The target is a Serratia protein annotated as containing a membrane lipoprotein lipid attachment site, and the binder is an antibody Fv. All structures here are computed, and whether a change strengthens or weakens binding is a prediction that no experiment has checked.

Target sequence: MRKIILAIVATAIFSGCTTGQLENQKPIFSSHSNKSPEKYTKCLAPKWQDINSTASVIETENGFRITTQGLGALSMATIEPDGAGGSNVNVYAVSRGFNNLWERDAKGCL

Starting design: VH: QVQLLESGAVLARPGTSVKISCKASGFTFTNYAFHWVKQRPGQGLEWIGGNDAYDGETMYDPKFQGRVTITADTSTSTVFMELSSLRSEDTAVYYCARGFSGVIDYWGQGTLVTVSS VL: DIQMTQSPSSLSASVGDRVTITCKASQDVGVDLSWYQQKPEKAPKSLIYYASFLMDGVPSRFSGSGSGTDYTLTISSLQPEDFATYYCLQTKFDSYTFGGGTKVEIK

Computed backbone of the complex, before any changes:
């Protein structure tokens, strides 16, 4: 298996929040999962695609990142190895609070 | 497909209570939060509160605190609002609405509550 | 305790006009700002969420913009079916707040 997957992160060019600006905010959700980063991402990415079809997965040196886009970044998850076969999960979203689907789906995938 | 069907109009006396309902269909009830919104004749919209059917968490506008209770019955997919100690300024149309993540996307037809002396 | 101030409270415009309605929050509400249309004796209809995203089925002549405390609903070319009252709603905090409404009349 010699296929290298190159992921291109598209930066929002609209008046909305960038992925970098969103990542600088406090996470709306932080948790640990016993699932590997690959397994956790396989759970979460389709759920976020159901909310917003722009949800995309980027493999990084430190694990995985899922982002959704509108006029700017709407949500982002970082899914990184915990050093013991599980994952450290952080979720960021522009909207906060009551019945938050980004957070709810992240909890459901733990 | 999505439907929020509210209970019928109510005529009530001051000092009594009313409980109105909102029956949800066409979607998974426990994926959403439900809100109640008041509108007096000729006036604007006023948010009363909500119930997150996912985990039962509630929010209320402080102006209604102590007089309103919003509940959800997952077995019947029905949201209720009970308003006590009724007064003439409670005469209004009451809308239920479905929401998620700070978004309201569907509205009931409204329930007229009339408080007459 | 968040106050939402809509301007103007009412306006009259002709078919084809560009209409602009503003909503000002007393505190930063970020993207947690939505817009609703209500025709006489009807339930409200959701137009825009997260300040700028159109709800499904809403005509593209409607647009929303703004962030922080200042938000705008624009109707690029007013149609006869657009006469209604328009409300903003903030949803950032533990208590939601509607603006006072803007009545749009078509001449």
């Amino acid at each position: 298996m010699r296929k290298i997957i190159l992921a291109i992160v598209a930066t929002a060019i609209f008046s909305g929040c960038t992925t970098g600006q969103l990542e600088n905010q406090k996470p709306i959700f932080s948790s640990h999962s016993n699932k590997s980063p690959e397994k956790y991402t396989k759970c979460l990415a389709p759920k976020w695609q159901d909310i917003n079809s722009t949800a995309s997965v980027i493999e990084t040196e430190n694990g995985f990142r899922i982002t959704t886009q509108g006029l700017g970044a709407l949500s982002m998850a970082t899914i990184e190895p915990d050093g013991a076969g599980g994952s450290n999960v952080n979720v960021y979203a522009v909207s906060r609070g009551f019945n938050n689907l980004w957070e709810r789906d992240a909890k459901g995938c733990l | 497909q999505v439907q929020l069907l509210e209970s019928g109009a109510v005529l009530a006396r001051p000092g009594t209570s009313v409980k109105i309902s909102c029956k949800a269909s066409g979607f998974t009830f426990t994926n959403y939060a439900f809100h109640w919104v008041k509108q007096r004749p000729g006036q604007g919209l006023e948010w009363i509160g909500g119930n997150d059917a996912y985990d039962g968490e509630t929010m209320y506008d402080p102006k209604f605190q102590g007089r309103v209770t919003i509940t959800a019955d997952t077995s019947t997919s029905t949201v209720f609002m009970e308003l006590s100690s009724l007064r003439s300024e409670d005469t209004a149309v009451y809308y239920c609405a479905r929401g998620f993540s700070g978004v309201i996307d569907y509205w009931g037809q409204g329930t007229l509550v009339t408080v007459s002396s | 305790d968040i106050q939402m101030t809509q301007s103007p409270s009412s306006l009259s415009a002709s078919v084809g006009d560009r209409v602009t309605i503003t909503c000002k929050a007393s505190q930063d509400v970020g993207v947690d700002l939505s817009w609703y249309q209500q025709k006489p004796e009807k339930a409200p209809k959701s137009l825009i969420y997260y300040a700028s995203f159109l709800m499904d089925g809403v005509p593209s002549r409607f647009s929303g913009s703004g962030s922080g405390t200042d938000y705008t609903l624009t109707i690029s070319s007013l149609q006869p079916e657009d006469f209604a009252t328009y409300y903003c709603l903030q949803t950032k905090f533990d208590s939601y707040t509607f603006g006072g409404g803007t009545k749009v009349e078509i001449k």

Numbering runs sequentially along each chain. Binder residues are marked VH or VL, and unmarked residues belong to the target.

The starting design sits over the target loop from Val94 to Asn100. VH Ala33, His35, Asp52, Glu57 and Met59 surround Phe98, while VH Ser101 hydrogen-bonds along the loop. VH Asn31 and Tyr54 reach Arg104 in the adjoining helix. On the other side, VL CDR-L1 meets Val94 and Ser95, and VL Phe53 rests on Gly70 and Leu74. Each candidate is built from, and compared with, the best design so far, called the parent.

## Candidate 1

VH Asp52Pro/Glu57Leu comes with VL Ser52His/Tyr96Gln. Both VH residues contact Phe98, and the aspartate also hydrogen-bonds to Asn99. The VL serine and tyrosine only graze Leu71 and Phe98, respectively.

The candidate ranks lower and has no reliable pose. Proline cannot replace the aspartate's hydrogen bond, but any of the substitutions could be responsible.

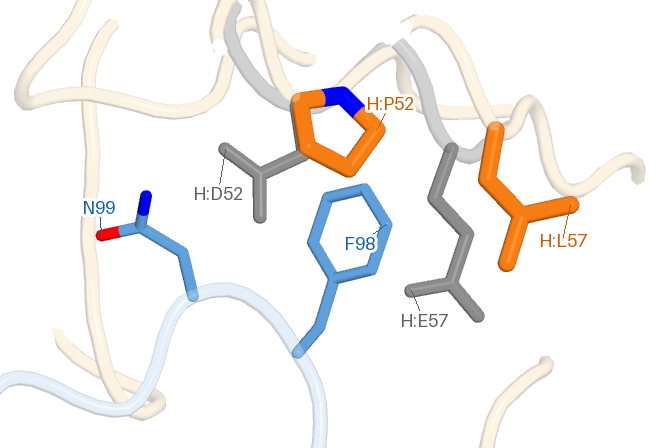
VH Asp52Pro/Glu57Leu near Phe98 and Asn99, overlaid on the parent's pose, with old side chains gray, new ones orange and target residues blue. These views use one predicted model apiece and draw its polar contacts as dashes; only those that persist from model to model count as bonds in the text.

## Candidate 2

VH Asn51Asp/Tyr54Thr is combined with VL Asp32Lys/Tyr50Val. The VH asparagine brushes Phe98 and the VH tyrosine lies against Arg104. Both VL residues touch Ser95, the aspartate through a hydrogen bond.

The result is a predicted loss, with the placement uncertain. Shrinking both tyrosines may remove useful surface, though the charge changes could also matter.

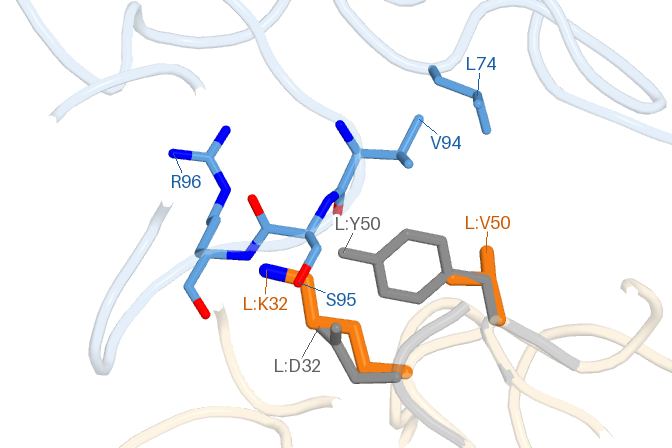
VL Asp32Lys/Tyr50Val overlaid on the parent's pose, near Leu74, Val94, Ser95 and Arg96.

## Candidate 3

VL Val31Leu/Asp32Tyr enlarges the neighbours that contact Val94 and Ser95, respectively.

Predicted binding is weaker. The pair may be too bulky beside the loop, but there is no dependable pose in which to check.

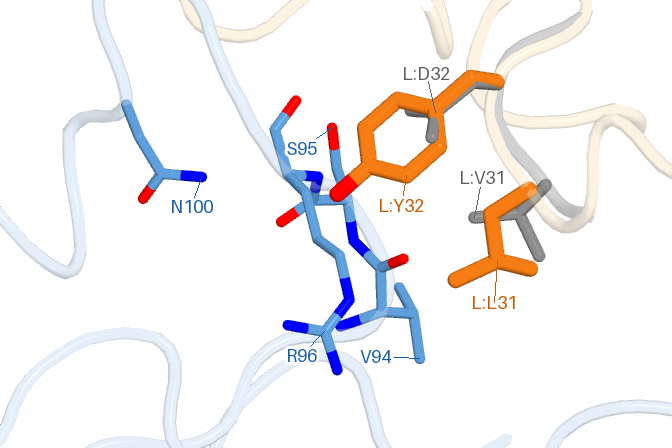
VL Val31Leu/Asp32Tyr overlaid on the parent's pose, beside Val94, Ser95 and Arg96.

## Candidate 4

VL Val31Ile adds one carbon to the side chain resting on Val94.

The ranking is essentially unchanged, and the parent stays. Isoleucine only skims Val94 and Ser95, and VH Ser101 loses its bond to Ser95. The extra carbon seems to find nothing useful to fill.

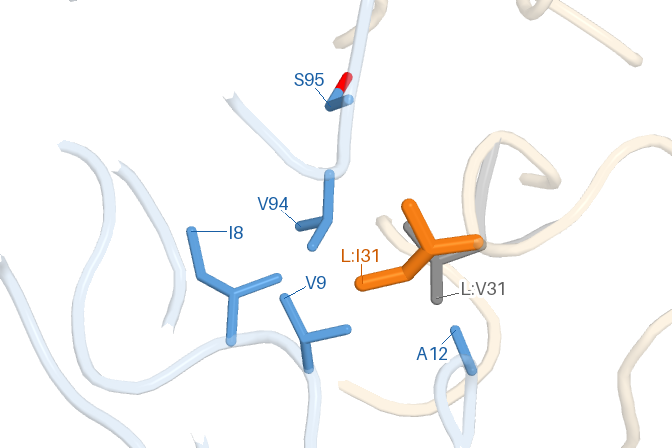
VL Val31Ile near Val94 and Ser95, with the parent overlaid on the new pose.

## Candidate 5

VL Asp32Leu replaces the hydrogen-bond partner of Ser95 with a hydrocarbon.

This candidate ranks higher and becomes the parent. Leucine packs against both Val94 and Ser95, VL Tyr50 gains Leu74, and VL Phe53 gains Asn52 and Thr54. VH Ser101 gives up bonds to Ser95 and Phe98. Burying a carboxylate is costly, so a moderately sized nonpolar group probably suits the space beside Val94 better.

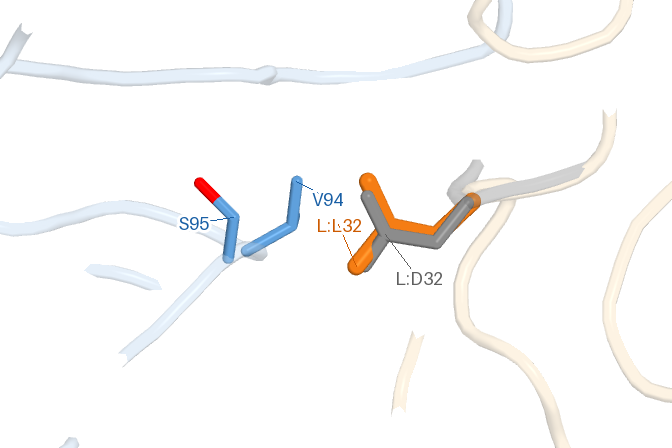
VL Asp32Leu beside Val94 and Ser95, with the parent overlaid on the new pose.

## Candidate 6

VH Tyr54Met swaps the ring lying against Arg104 for a flexible chain.

It brings a predicted loss. Methionine still touches Arg104, and VH Asn31 even gains contacts. An aromatic face is probably the better partner for arginine's flat, charged end.

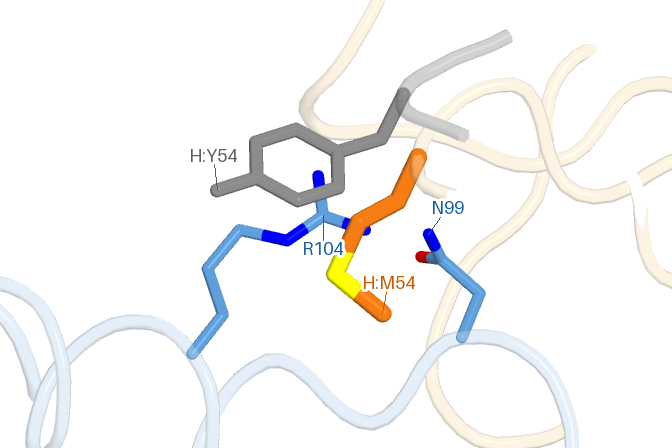
VH Tyr54Met with Asn99 and Arg104.

## Candidate 7

VH Thr58Ala/Phe100Arg accompanies VL Ser52Ile. In the parent, the threonine grazes Phe98, the phenylalanine packs against Leu101, and the serine contacts Leu71.

Predicted binding is stronger, and all three carry forward. The arginine keeps the Leu101 contact and hydrogen-bonds to the backbone of Asp50. The isoleucine covers Gly70 as well as Leu71, while the alanine remains peripheral. Arginine's nonpolar stem and polar tip plausibly help, but its share cannot be separated from the others.

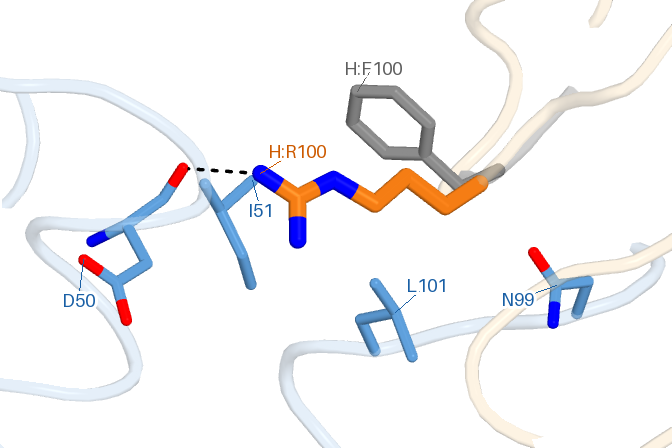
VH Phe100Arg among Asp50, Ile51, Asn99 and Leu101.

## Candidate 8

VH Ser101Pro alters a residue that hydrogen-bonds to Asn99 and to the backbone of Leu101.

The candidate ranks far lower. Proline contacts Trp102 instead, the binder shifts, and VH Asp52 loses its hold on Phe98 and Asn99. With neither a hydroxyl nor a backbone NH, proline likely dismantles the bonding that positions the loop.

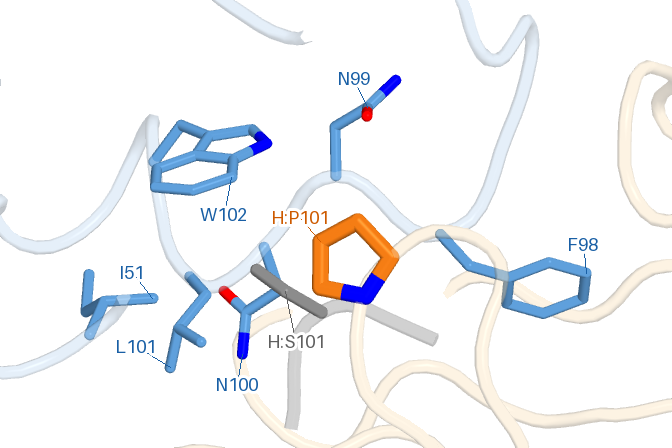
VH Ser101Pro near Phe98, Asn99, Leu101 and Trp102.

## Candidate 9

VH Met59Ala joins VL Lys92Arg/Phe93Tyr/Asp94Asn. The methionine contacts Phe98, the lysine hydrogen-bonds to the Val94 backbone, and the other two barely reach Gly97.

A predicted gain makes this the new parent. VL Arg92 keeps the Val94 bond and pairs its backbone with those of Arg96 and Gly97, despite the like charge of Arg96. VL Asn94 bonds to the Phe98 backbone, while VL Tyr93 makes only light contact. VH Ala59 still touches Phe98, now joined by VL Tyr96. Better backbone recognition by CDR-L3 is a likely explanation, though no substitution is isolated.

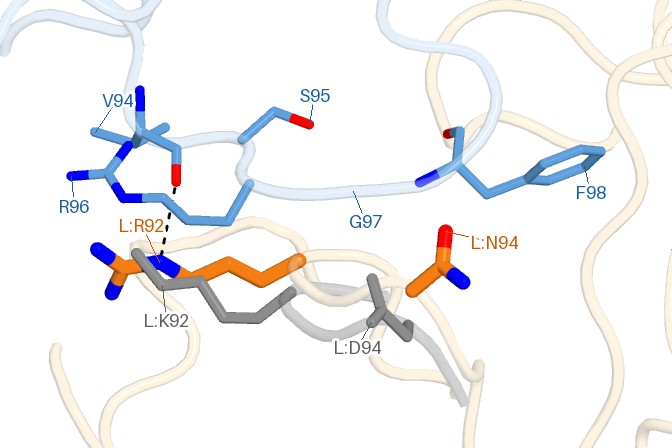
VL Lys92Arg/Asp94Asn along the loop from Val94 to Phe98.

## Candidate 10

VL Phe53Tyr adds a hydroxyl to the ring sitting on Thr54 and Gly70.

The predicted loss is large. Tyrosine keeps only Gly70, VL Tyr50 loses Trp102, and the parent's salt bridge between VH Asp52 and Arg104 disappears. The hydroxyl may not fit this patch, disturbing contacts well beyond it.

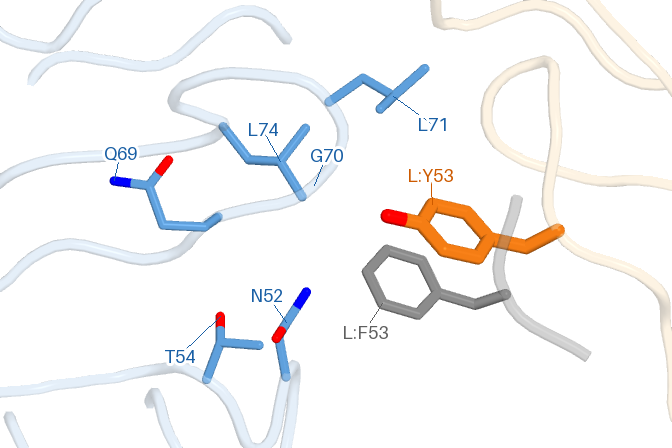
VL Phe53Tyr near Asn52, Thr54, Gly70 and Leu74.

## Candidate 11

VL Arg92Asp reverses the charge next to Arg96, at the residue bonded to Val94, Arg96 and Gly97.

It ranks lower. Aspartate makes no lasting contact with the target, and the salt bridge from VH Asp52 to Arg104 is lost. Reaching the Val94 backbone with a long hydrogen-bond donor apparently matters more than complementing Arg96.

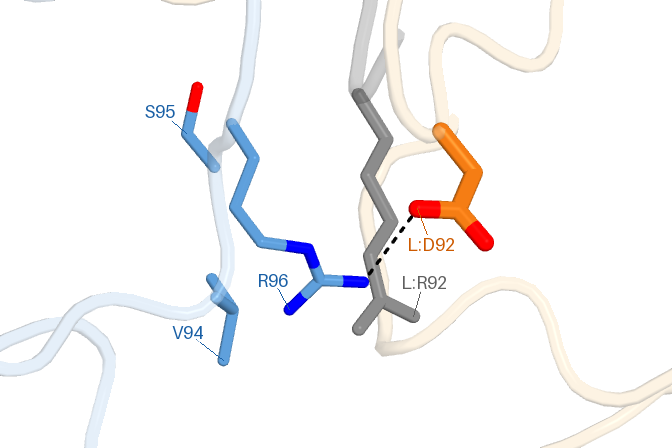
VL Arg92Asp beside Val94, Ser95 and Arg96.

## Candidate 12

VH Asp52Tyr is paired with VL Tyr49Phe. The aspartate touches Phe98, bonds to Asn99 and forms the Arg104 salt bridge, while the framework tyrosine just brushes Asn52.

Predicted binding is much weaker, and no trustworthy pose emerges. Replacing the well-connected aspartate with a large neutral ring is the likelier cause, although the VL substitution may contribute.

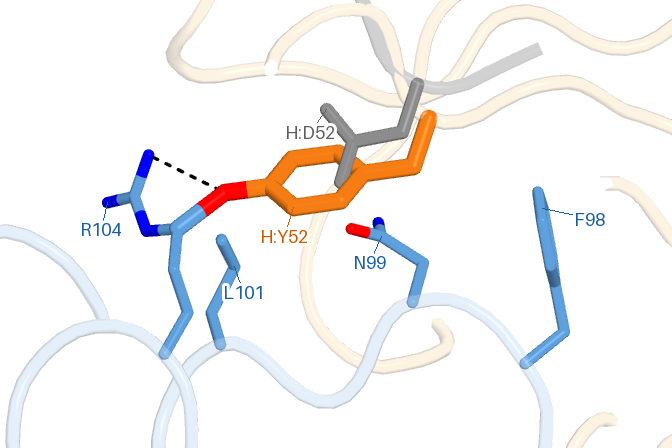
VH Asp52Tyr with Phe98, Asn99, Leu101 and Arg104.

## Candidate 13

VH Ser101Arg comes with VL Gly30Tyr/Arg92Ser. The serine bonds to Asn99 and Leu101, the glycine grazes Val94, and the arginine holds the loop's backbone.

This candidate ranks much lower. VH Arg101 gains a salt bridge with Asp105 and packs against Ile51 and Trp102, but loses the Leu101 bond and the backbone pairing with Asn99. VL Tyr30 contacts Val94 and Ser95, while VL Ser92 hardly reaches the loop. The new contacts seemingly cannot repay the lost backbone bonds.

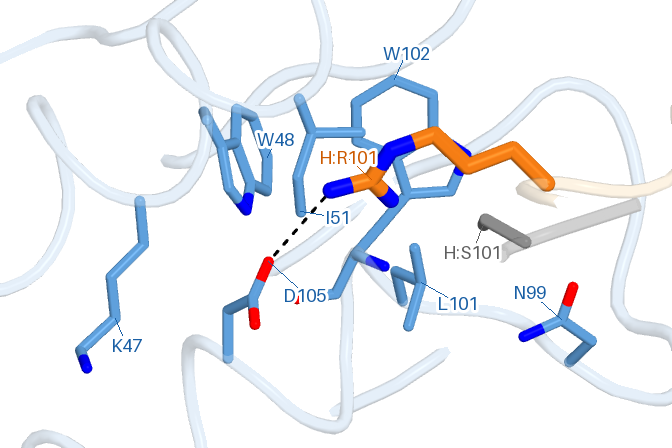
VH Ser101Arg among Ile51, Asn99, Leu101, Trp102 and Asp105.

## Candidate 14

VL Tyr50Arg replaces a ring that packs against Leu74 and Trp102.

Predicted binding weakens. Arginine retains only Leu74, and VH Ser101 loses bonds to Asn99 and Leu101. This hydrophobic patch probably prefers a broad ring to a flexible, charged chain.

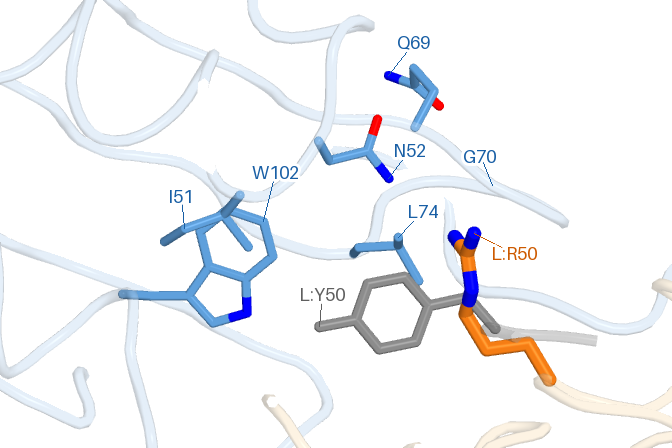
VL Tyr50Arg near Ile51, Leu74 and Trp102.

## Candidate 15

VH Thr30Val exchanges a hydroxyl for a methyl at a position that just grazes Arg104.

It ranks level with the parent and is not kept. Valine is equally remote from Arg104, so polarity here seems to matter little.

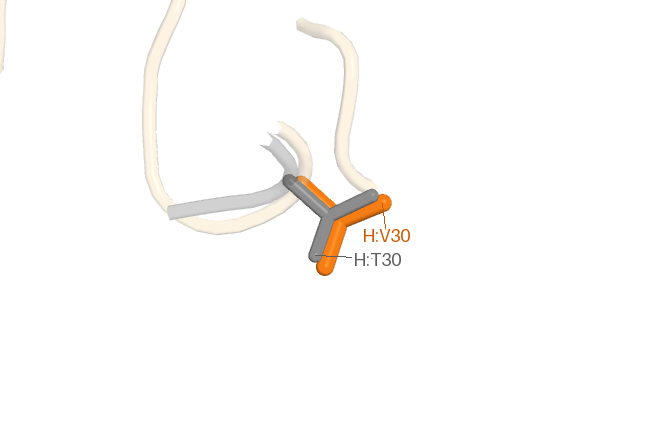
VH Thr30Val, with no target residue close enough to draw.

## Candidate 16

VL Phe53Tyr/Arg92Asp/Tyr93Leu changes the ring on Thr54 and Gly70, the arginine bonded to the loop's backbone, and a tyrosine that skims Arg96 through Phe98.

A large predicted loss follows. The pose shifts, and VL Tyr53 and Leu93 make only glancing contacts. VL Asp92 now forms a salt bridge with Arg96, but the backbone bonds are gone. The first two substitutions each rank lower alone, and the charge pairing does not rescue them.

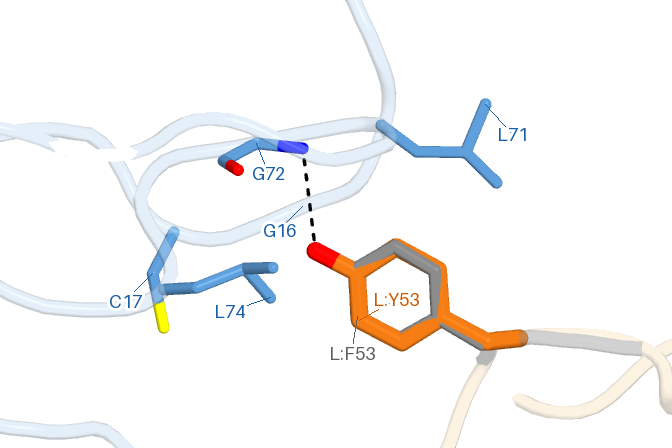
VL Phe53Tyr near Leu71, Gly72 and Leu74, with the parent overlaid on the new pose.

## Candidate 17

VL Leu32Ile/Ile52Asn changes the leucine on Val94 and Ser95 and the isoleucine on Gly70 and Leu71.

The pair ranks higher and is carried forward. VL Ile32 keeps Val94 and VL Asn52 keeps Leu71. In CDR-L3, VL Arg92 now packs against Val94 rather than Arg96, and VL Tyr93 takes up Arg96. Both substituted residues touch less than before, so their own contacts do not explain the gain.

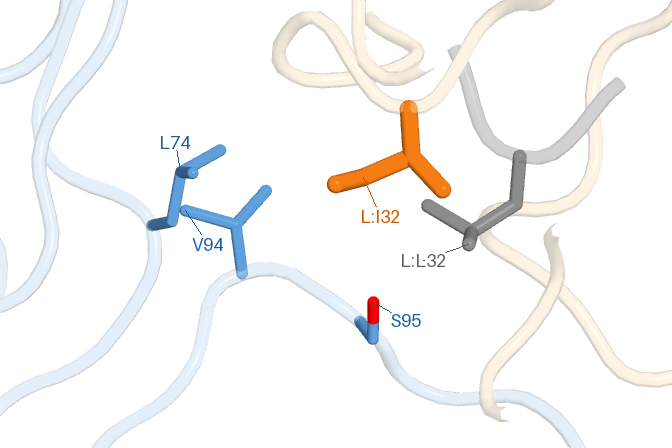
VL Leu32Ile near Leu74, Val94 and Ser95.

## The resulting design

Candidate 17 is the best overall: VH: QVQLLESGAVLARPGTSVKISCKASGFTFTNYAFHWVKQRPGQGLEWIGGNDAYDGEAAYDPKFQGRVTITADTSTSTVFMELSSLRSEDTAVYYCARGRSGVIDYWGQGTLVTVSS VL: DIQMTQSPSSLSASVGDRVTITCKASQDVGVILSWYQQKPEKAPKSLIYYANFLMDGVPSRFSGSGSGTDYTLTISSLQPEDFATYYCLQTRYNSYTFGGGTKVEIK

It differs from the start by VH Thr58Ala/Met59Ala/Phe100Arg and VL Asp32Ile/Ser52Asn/Lys92Arg/Phe93Tyr/Asp94Asn. It ranks far higher than the starting design, and its interface is modelled with confidence.

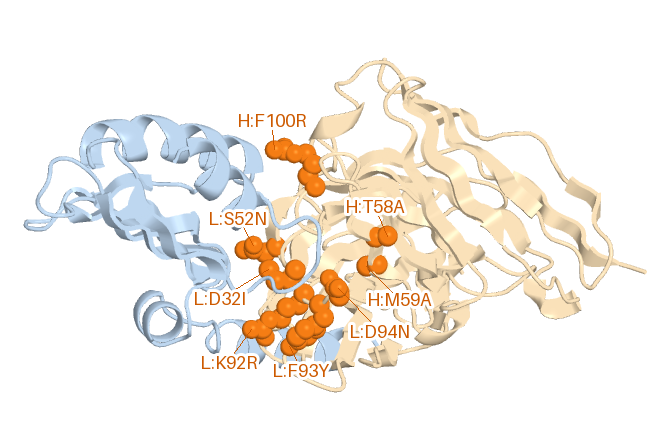
The final complex, with the target pale blue, the binder pale orange and side chains that differ from the start as orange spheres.

## What this target wants

The predictions favor a binder that surrounds Phe98 and hydrogen-bonds to the backbone from Val94 to Leu101. That means serine at VH 101 and a long donor such as arginine at VL 92. Aspartate at VH 52 serves both Asn99 and Arg104. Asparagine at VL 94 and arginine at VH 100 also fit, though both are supported only in combination with other substitutions.

Around this polar core, the predictions favor a medium aliphatic side chain at VL 32 against Val94, tyrosine at VH 54 against Arg104, tyrosine at VL 50 over Leu74 and Trp102, and phenylalanine at VL 53 on Thr54 and Gly70. VH 30 and VL 31 tolerate the conservative swaps tried, without benefit.

They argue against proline at VH 101, a hydroxyl on the VL 53 ring, flexible replacements for those two tyrosines, and trading backbone hydrogen bonds for a salt bridge to Arg96 or Asp105.